# Swapping residues on a nanobody against a ribbon-helix-helix protein

The target is a ribbon-helix-helix domain-containing protein, and the surface the binder covers consists of an exposed strand, a helix beside it and the loop leading into that helix. The binder is a nanobody that reaches this patch with its CDR2 and CDR3 loops. Every structure and binding outcome described here is a computational prediction, not a measurement.

Target sequence: MCKLFIKADPALWESHTRSLRIDGMVTSVRLENFFWTTLDEIARRDSMNSVQLIAKLYNESIDAGHDLGNFTSFLRVCCGRYLALQLSGDIPARADIPIAALDADSILDAEKVNYH

Starting nanobody: DVQLVESGGGLVQPGGSLRLSCAASGRTLSTAVTGWFRQAPGKAREFVVAILPGNISVDAVSLEGRFTISRDNAKNTVYLQINSLRPEDTAVYYCASSRGDPPFNVEDASEYDYWGQGTLVTVSS

Co-folded model of the target and the binder:
């Protein structure tokens, strides 16, 4: 039994649901607190809150033709990718550098190389 | 000088509806986060609903969708539509707005800088 995982604070995986209305569309987002905290961190880098970030990603997913039935899973993956890209150094760990200031094409290209 | 003025409160029967208004001066609501909070006698102030720029809103889950927020940018006014009123909805309803930065937690009253004086809603049997 690994203490690192078993002795972590249970609050990390408590779920909270937010009911959102985005351009007339109603959706509920239920995520564990760990992911709410991660979304807040991502959003803060670009001077927004997590609700604004979720709405932006929701609308961009519609524009890209994504299946919104997996939207909560998409949000969790965004959180995981954010942390992994910080670890690899492709996203600076410094929170004062906005996500919008990054060269997305270069990061996406580097990510393809690293995941094979 | 920022002022928020609530109106539309009053006495209603259970099952009825009300529309509250929050008119703003000295601040453009279309670029701000505006929230509705309520405080029943002897209770802590609680979050009801907030509207963000871009027609995004957040409802208090416990209120079961009975409270809907909207904004009229031309009138610089935010509305709260309350449906299926219950006696436990009796409270003073407050409009609040963020100063210039979006609050981290739109449900947290401490994140809001400007407050109206409130409007009383009474639901009687």
């Amino acid at each position: 039994m690994c203490k690192l995982f078993i002795k972590a604070d249970p609050a990390l995986w408590e779920s909270h649901t937010r009911s959102l209305r985005i351009d007339g569309m109603v959706t509920s987002v239920r995520l564990e607190n760990f992911f709410w905290t991660t979304l807040d961190e991502i959003a803060r880098r670009d001077s927004m809150n997590s609700v604004q970030l979720i709405a932006k990603l929701y609308n961009e997913s519609i524009d890209a033709g994504h299946d919104l039935g997996n939207f909560t899973s998409f949000l969790r993956v965004c959180c995981g990718r954010y942390l992994a890209l910080q670890l690899s150094g492709d996203i600076p760990a410094r929170a004062d550098i906005p996500i919008a200031a990054l060269d997305a094409d270069s990061i996406l290209d580097a990510e393809k190389v690293n995941y094979h | 000088d920022v002022q928020l003025v609530e109106s539309g409160g009053g006495l209603v029967q259970p099952g009825g509806s009300l529309r509250l208004s929050c008119a703003a001066s000295g601040r453009t609501l279309s670029t701000a986060v505006t929230g509705w909070f309520r405080q029943a006698p002897g209770k802590a102030r609680e979050f009801v609903v907030a509207i963000l720029p871009g027609n995004i809103s957040v409802d208090a889950v416990s209120l079961e969708g009975r409270f809907t927020i909207s904004r009229d940018n031309a009138k610089n006014t935010v509305y709260l539509q309350i449906n299926s009123l219950r006696p436990e909805d009796t409270a003073v309803y407050y409009c609040a707005s963020s100063r210039g930065d979006p609050p981290f937690n739109v449900e947290d009253a401490s994140e809001y800088d400007y407050w109206g004086q409130g409007t009383l809603v009474t639901v009687s049997s």

Residues are numbered sequentially along each chain, not by an antibody scheme. At the start, the binder's S57 and D59 form backbone hydrogen bonds with target R21 and S19, pairing CDR2 with the strand. Binder L52, I56 and V58 lean on the helix, and P102 in CDR3 meets target M48.

All swaps are in the binder. Each mutant is built on and compared with the reference, the best design up to that point.

## 1. P103G

P103 in CDR3 has no steady contact with the target. With glycine there, the nanobody is predicted to bind better, and this mutant becomes the reference.

G103 only grazes target R44, M48 and N49. Elsewhere, binder P102 gains target S47 and binder E107 hydrogen-bonds to target H16, while binder V58 loses target L20. Removing proline's rigid ring probably lets CDR3 settle against the surface.

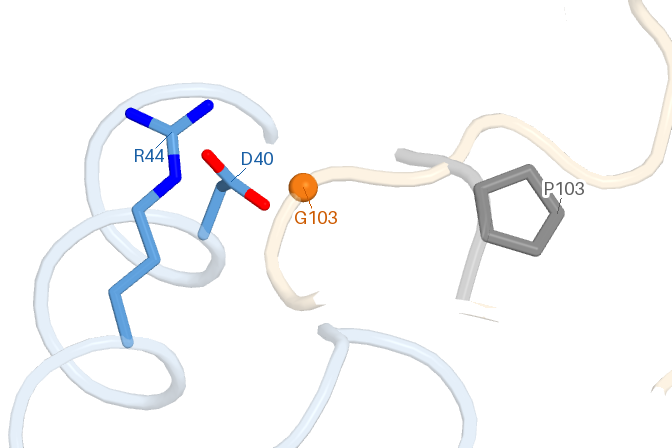
P103G near target D40 and R44, with the old binder laid onto the new pose; in close-ups the old side chain is gray, the new one orange and target residues blue. In every panel, a dashed line is a polar contact in that particular model; the discussion ignores those that don't recur across predictions.

## 2. I56W

I56 in CDR2 rests against A55 of the target helix. The tryptophan mutant scores far below the reference and is dropped.

It cannot be placed on the target with confidence, so there are no new contacts to read. The large indole ring may be hard to accommodate with the rest of the binder as it stands.

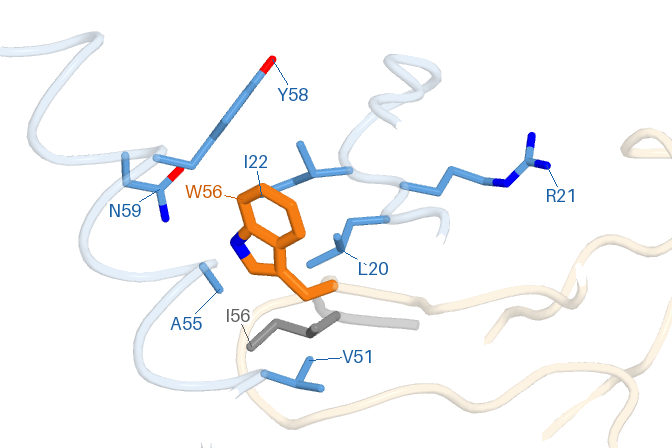
I56W with target L20, R21, I22, V51 and A55.

## 3. N55D, G103F and N105L

N55 in CDR2 lies against target D23 and hydrogen-bonds to it, including backbone to backbone. In CDR3, G103 brushes target R44, M48 and N49, and N105 hydrogen-bonds to target R18. Together the three swaps are computed to be unfavorable.

No reliable pose emerges. Aspartate could repel target D23, phenylalanine could crowd the loop, and leucine's side chain cannot hydrogen-bond, but these effects cannot be separated.

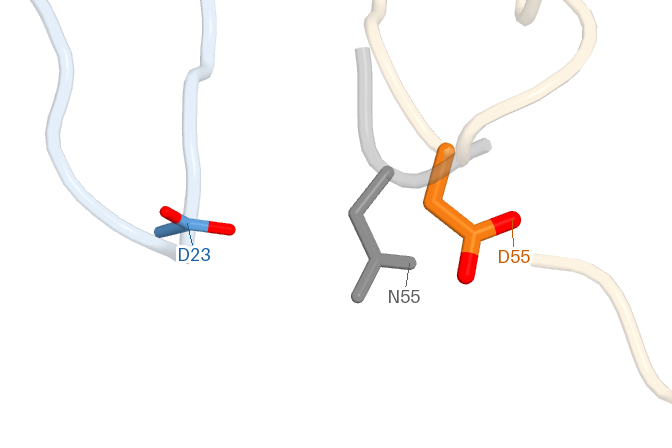
N55D beside target D23.

## 4. V58D

V58 in CDR2 makes a nonpolar contact with target V51. With aspartate in its place, the modelled interaction gets much weaker.

The binder's position becomes uncertain. A carboxylate pressed against a hydrophobic surface gives up water without finding a partner, which is the likely cost.

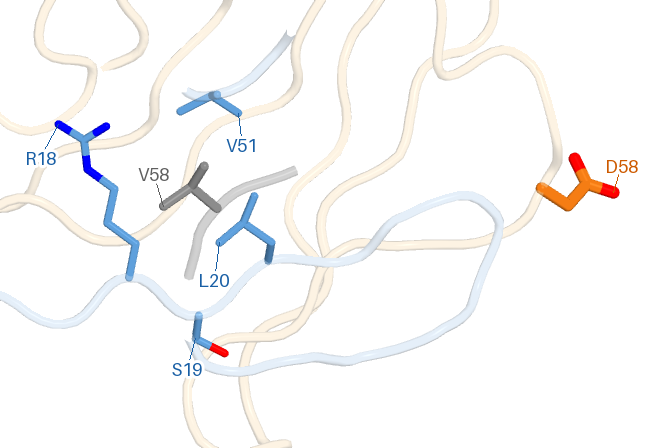
V58D laid onto the earlier design's pose, with target R18, S19, L20 and V51.

## 5. G54E and I56W

In CDR2, G54 makes no lasting target contact and I56 touches target A55. This mutant scores about level with the reference, which stays in place.

E54 lies against target Q52 and hydrogen-bonds to it. W56 spreads over target I22, Q52 and A55 and hydrogen-bonds to target D23. Binder V61 also reaches target R18, and G103 forms a backbone hydrogen bond with target M48. Since I56W alone scored far lower, E54 appears to offset its cost, perhaps by steadying the loop.

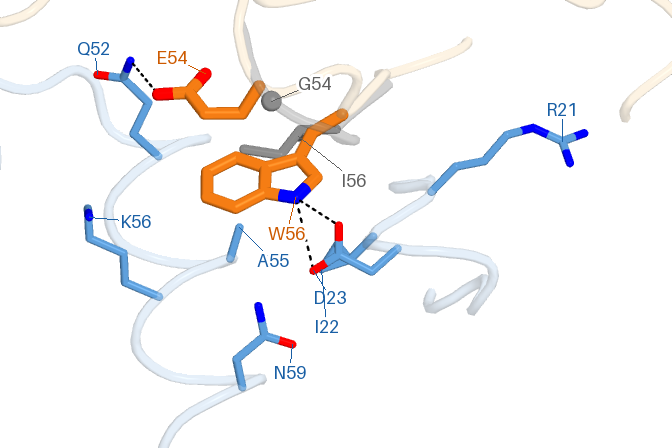
I56W and G54E with target I22, D23, Q52 and A55.

## 6. V33I, G54E and I56W

V33 in CDR1 and G54 have no consistent target contacts, while I56 sits against target A55. The modelled interaction gets stronger, and all three swaps enter the reference.

E54 and W56 make the contacts seen in mutant 5, and W56 adds target K56. The bond from binder G103 to target M48 appears again, and binder V61 meets target S19. Only V33I separates this mutant from the last, so it accounts for the difference between them. Yet I33 merely skims target N49, and its effect may be indirect, through support of the neighboring loops.

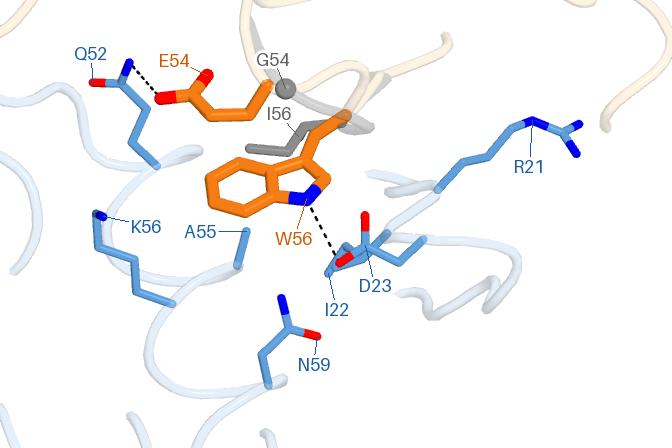
I56W and G54E with target I22, D23, Q52, A55 and K56.

## 7. W56A, D59Y and E107H

W56 covers target I22, Q52, A55 and K56 and bonds to target D23. D59 makes two kinds of hydrogen bond to target S19, one between backbones. E107 in CDR3 hydrogen-bonds to target H16 and forms a salt bridge with target R18. The triple mutant is predicted to bind far worse.

It has no dependable pose. Losing a broad aromatic contact and two acidic groups near an arginine-rich strand could explain this, though no single swap can be blamed.

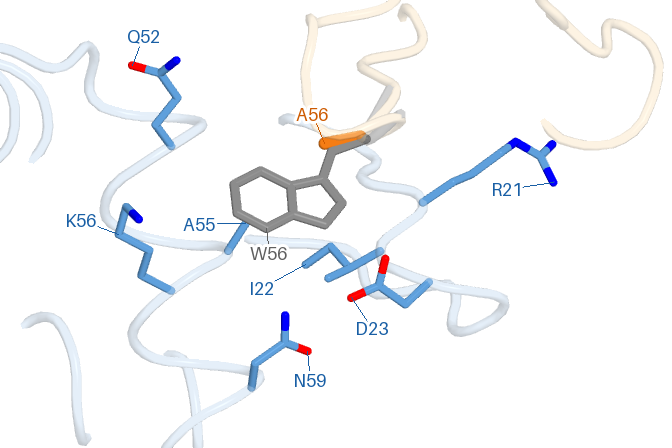
W56A laid onto the earlier design's pose, with target I22, D23, Q52, A55 and K56.

## 8. L52M and F104D

L52 in CDR2 nestles against target V51 and Q52, and F104 in CDR3 lightly touches target N49. The pair scores above the reference and is carried forward.

M52 and D104 keep the same partners, so the contacts do not explain the gain. Flexible methionine may fit the helix more closely, or aspartate may suit a largely exposed position near the target's arginines. Neither swap is tested alone.

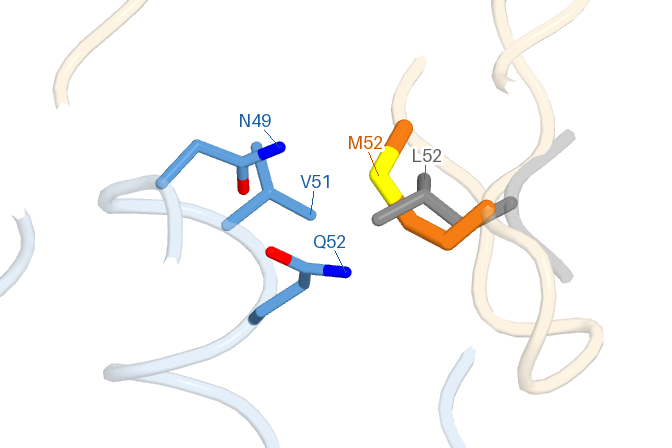
L52M with target N49, V51 and Q52.

## 9. W56I and S57T

W56 spans target I22, Q52, A55 and K56 and bonds to target D23, while S57 pairs its backbone with target R21. These swaps are computed to be strongly unfavorable.

T57 keeps the backbone bond, but I56 reaches only target A55. The shrunken contact and lost hydrogen bond at position 56 are the likeliest cause, although threonine may contribute.

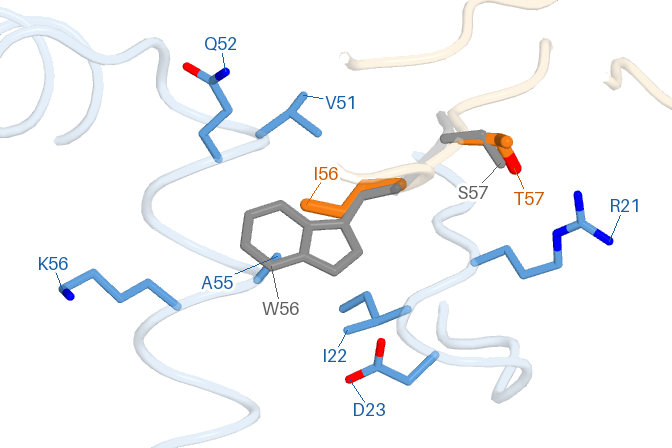
W56I and S57T with target R21, I22, D23, Q52, A55 and K56.

## 10. V58I and P102A

In the current reference, V58 fits among target R18, L20 and V51, and P102 lies against target R44 and S47. The mutant scores far below the reference.

Its placement is unresolved. Isoleucine might overfill a snug site, or alanine might give up the shape and contact that proline supplies.

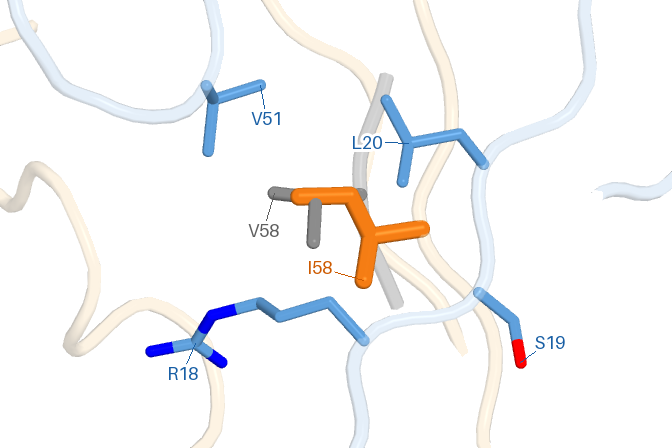
V58I with target R18, S19, L20 and V51.

## 11. D101N

D101 in CDR3 has no persistent contact with the target. Replacing it with asparagine makes the modelled interaction much weaker.

N101 makes no steady contact either. Binder D59 gains a salt bridge with target R21 and binder V61 loses target S19, which hardly explains so large a drop. The charge on D101 may help shape CDR3 or attract the basic patch from a distance.

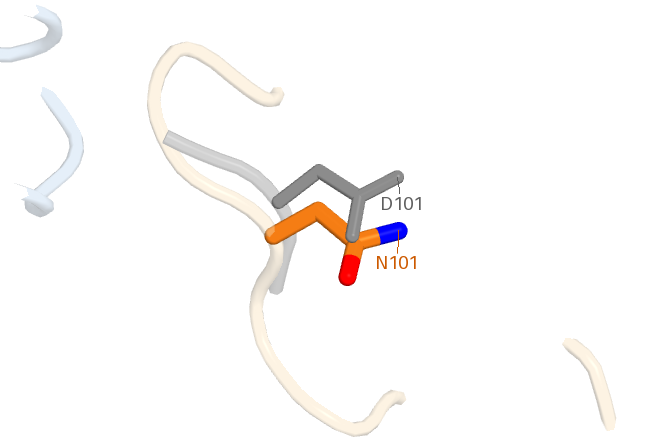
D101N, with no target residue close enough to be drawn.

## 12. W56I, S57T and P102L

W56 bridges the target's strand and helix, S57 bonds to the backbone of target R21, and P102 touches target R44 and S47. This combination is predicted to bind much worse.

Unlike mutant 9, which shares the first two swaps, it yields no trustworthy pose. Leucine at 102 may therefore unsettle the interface further.

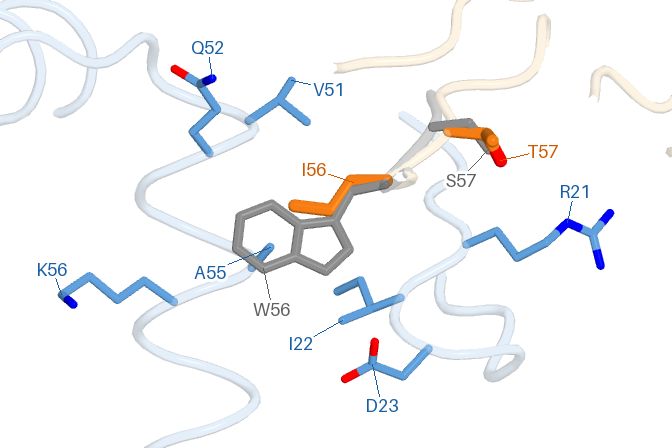
W56I and S57T with target R21, I22, D23, Q52, A55 and K56.

## 13. S57V and D59N

S57 and D59 hold the target strand through hydrogen bonds to its R21 and S19. Changing both is computed to be highly unfavorable.

The prediction settles on no clear arrangement. Either new residue could in principle keep its backbone bonds, so the cause may be valine's branching, the lost serine hydroxyl or the lost negative charge.

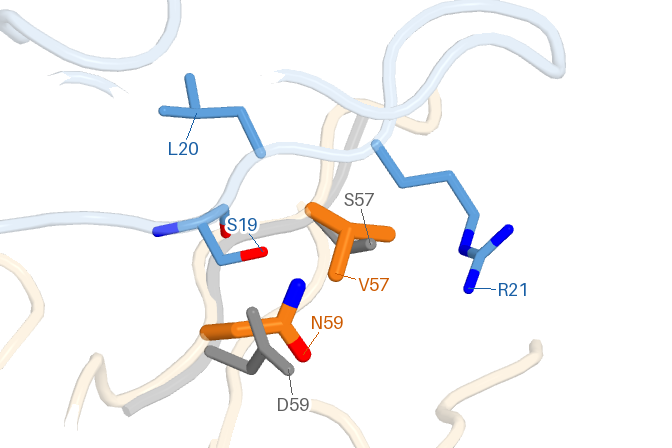
D59N and S57V laid onto the earlier design's pose, with target S19, L20 and R21.

## 14. S57Y and D104T

S57 shares a backbone hydrogen bond with target R21, and D104 just reaches target N49. The mutant scores below the reference.

Y57 keeps the bond and adds side-chain contact with target R21, which also gains a salt bridge from binder D59. T104 still grazes target N49. The added contacts leave the decline unexplained; tyrosine's bulk or the loss of charge at 104 may outweigh them.

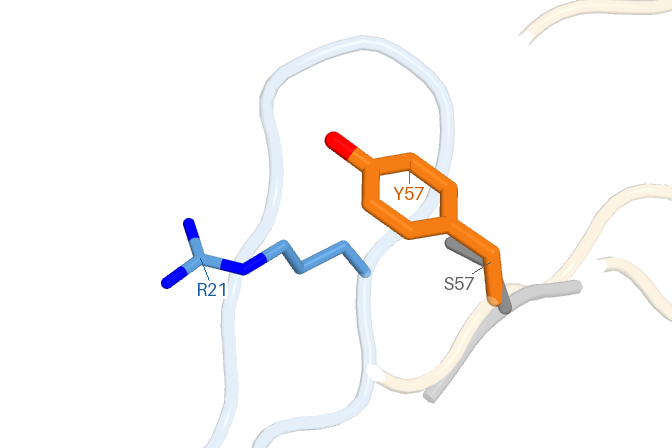
S57Y beside target R21.

## 15. W56Q

W56 lies across target I22, Q52, A55 and K56 and hydrogen-bonds to target D23. With glutamine alone swapped in, the nanobody is predicted to bind far worse.

No convincing pose remains. Glutamine can donate a hydrogen bond but lacks the broad nonpolar face of indole, which suggests that this reference depends on the ring itself.

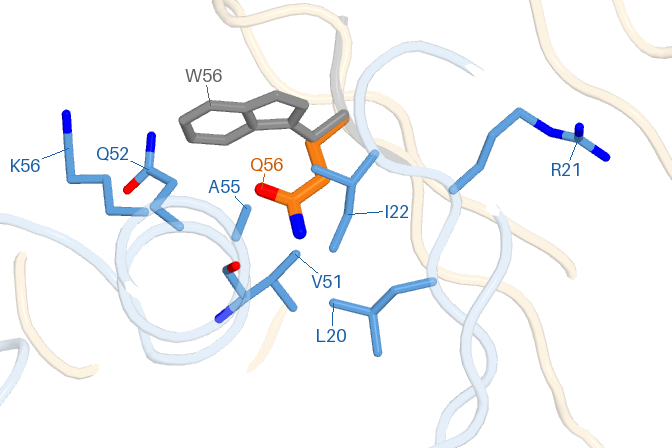
W56Q laid onto the earlier design's pose, with target I22, V51, Q52, A55 and K56.

## 16. S57V, D59G and D104Y

S57 and D59 pair with target R21 and S19, while D104 sits at the fringe by target N49. The modelled interaction weakens sharply.

The complex is too uncertain to show new contacts. Glycine may loosen the strand pairing, and two negative charges disappear, but the three swaps cannot be judged individually.

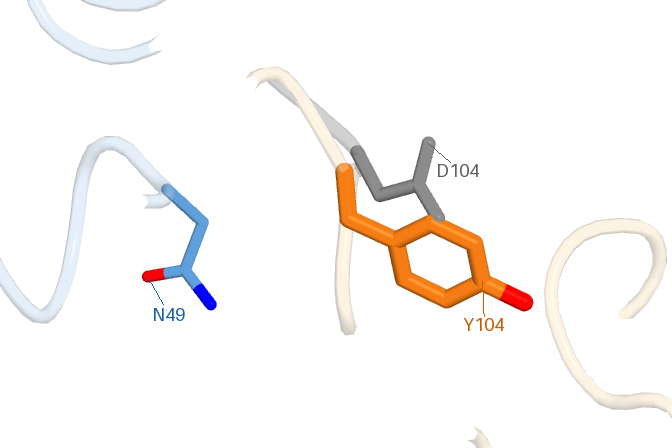
D104Y laid onto the earlier design's pose, beside target N49.

## 17. S57G, D59L and G103N

S57, D59 and G103 form backbone hydrogen bonds with target R21, S19 and M48, respectively. This mutant scores far below the reference.

It finds no well-defined position. Altering all three anchors may disturb both loops at once, and asparagine may lack room where glycine approaches the target.

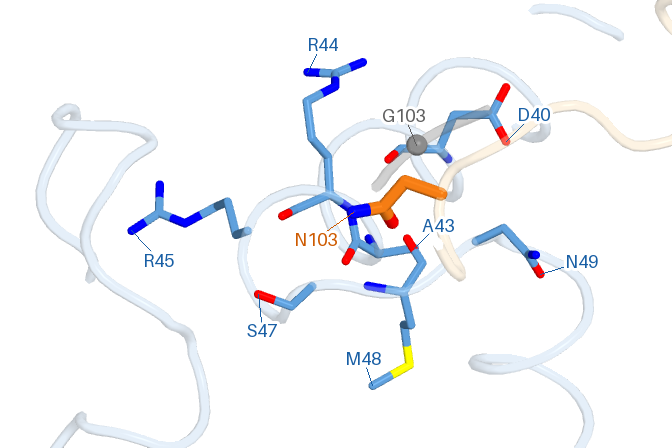
G103N laid onto the earlier design's pose, with target D40, R44, S47, M48 and N49.

## The best design and what the target asks for

Mutant 8 is the best overall, carrying V33I, L52M, G54E, I56W, P103G and F104D. It is predicted to bind far better than the starting nanobody, and its modelled interface is moderately confident.

Final nanobody: DVQLVESGGGLVQPGGSLRLSCAASGRTLSTAITGWFRQAPGKAREFVVAIMPENWSVDAVSLEGRFTISRDNAKNTVYLQINSLRPEDTAVYYCASSRGDPGDNVEDASEYDYWGQGTLVTVSS

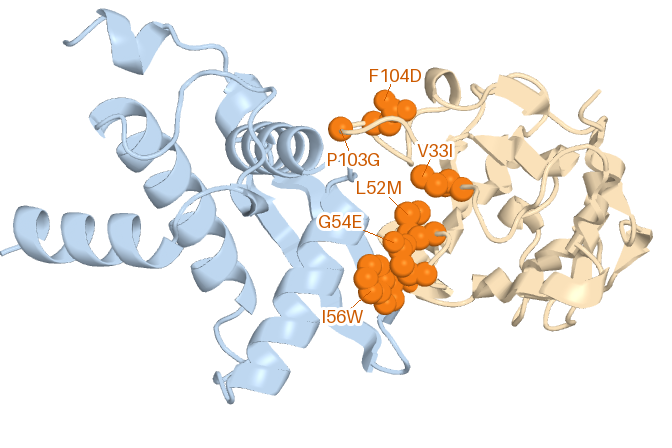
The final complex, with the target pale blue, the binder pale orange and side chains that differ from the start as orange spheres.

The predictions favor a CDR2 that pairs with the target strand while covering the helix. Binder S57 and D59 supply the pairing, and every mutant that changes them scores lower, though always with more than one swap. Position 58 suits a compact nonpolar residue facing target L20 and V51, with framework V61 extending the contact along the strand. On the helix, M52 meets target V51 and Q52. Tryptophan at 56 offers a wide ring and a hydrogen bond to target D23, but it is favored only in company with E54 and I33.

In CDR3, the predictions favor glycine at 103, whose backbone bonds to target M48, and aspartate at 101. The best design also retains P102 against target R44 and S47, N105 and E107 at target R18, and an aspartate at the exposed position 104.

They argue against a negative charge at 58, a smaller residue at 56 once the tryptophan is accommodated, and neutralizing D101, even though it makes no steady contact with the target.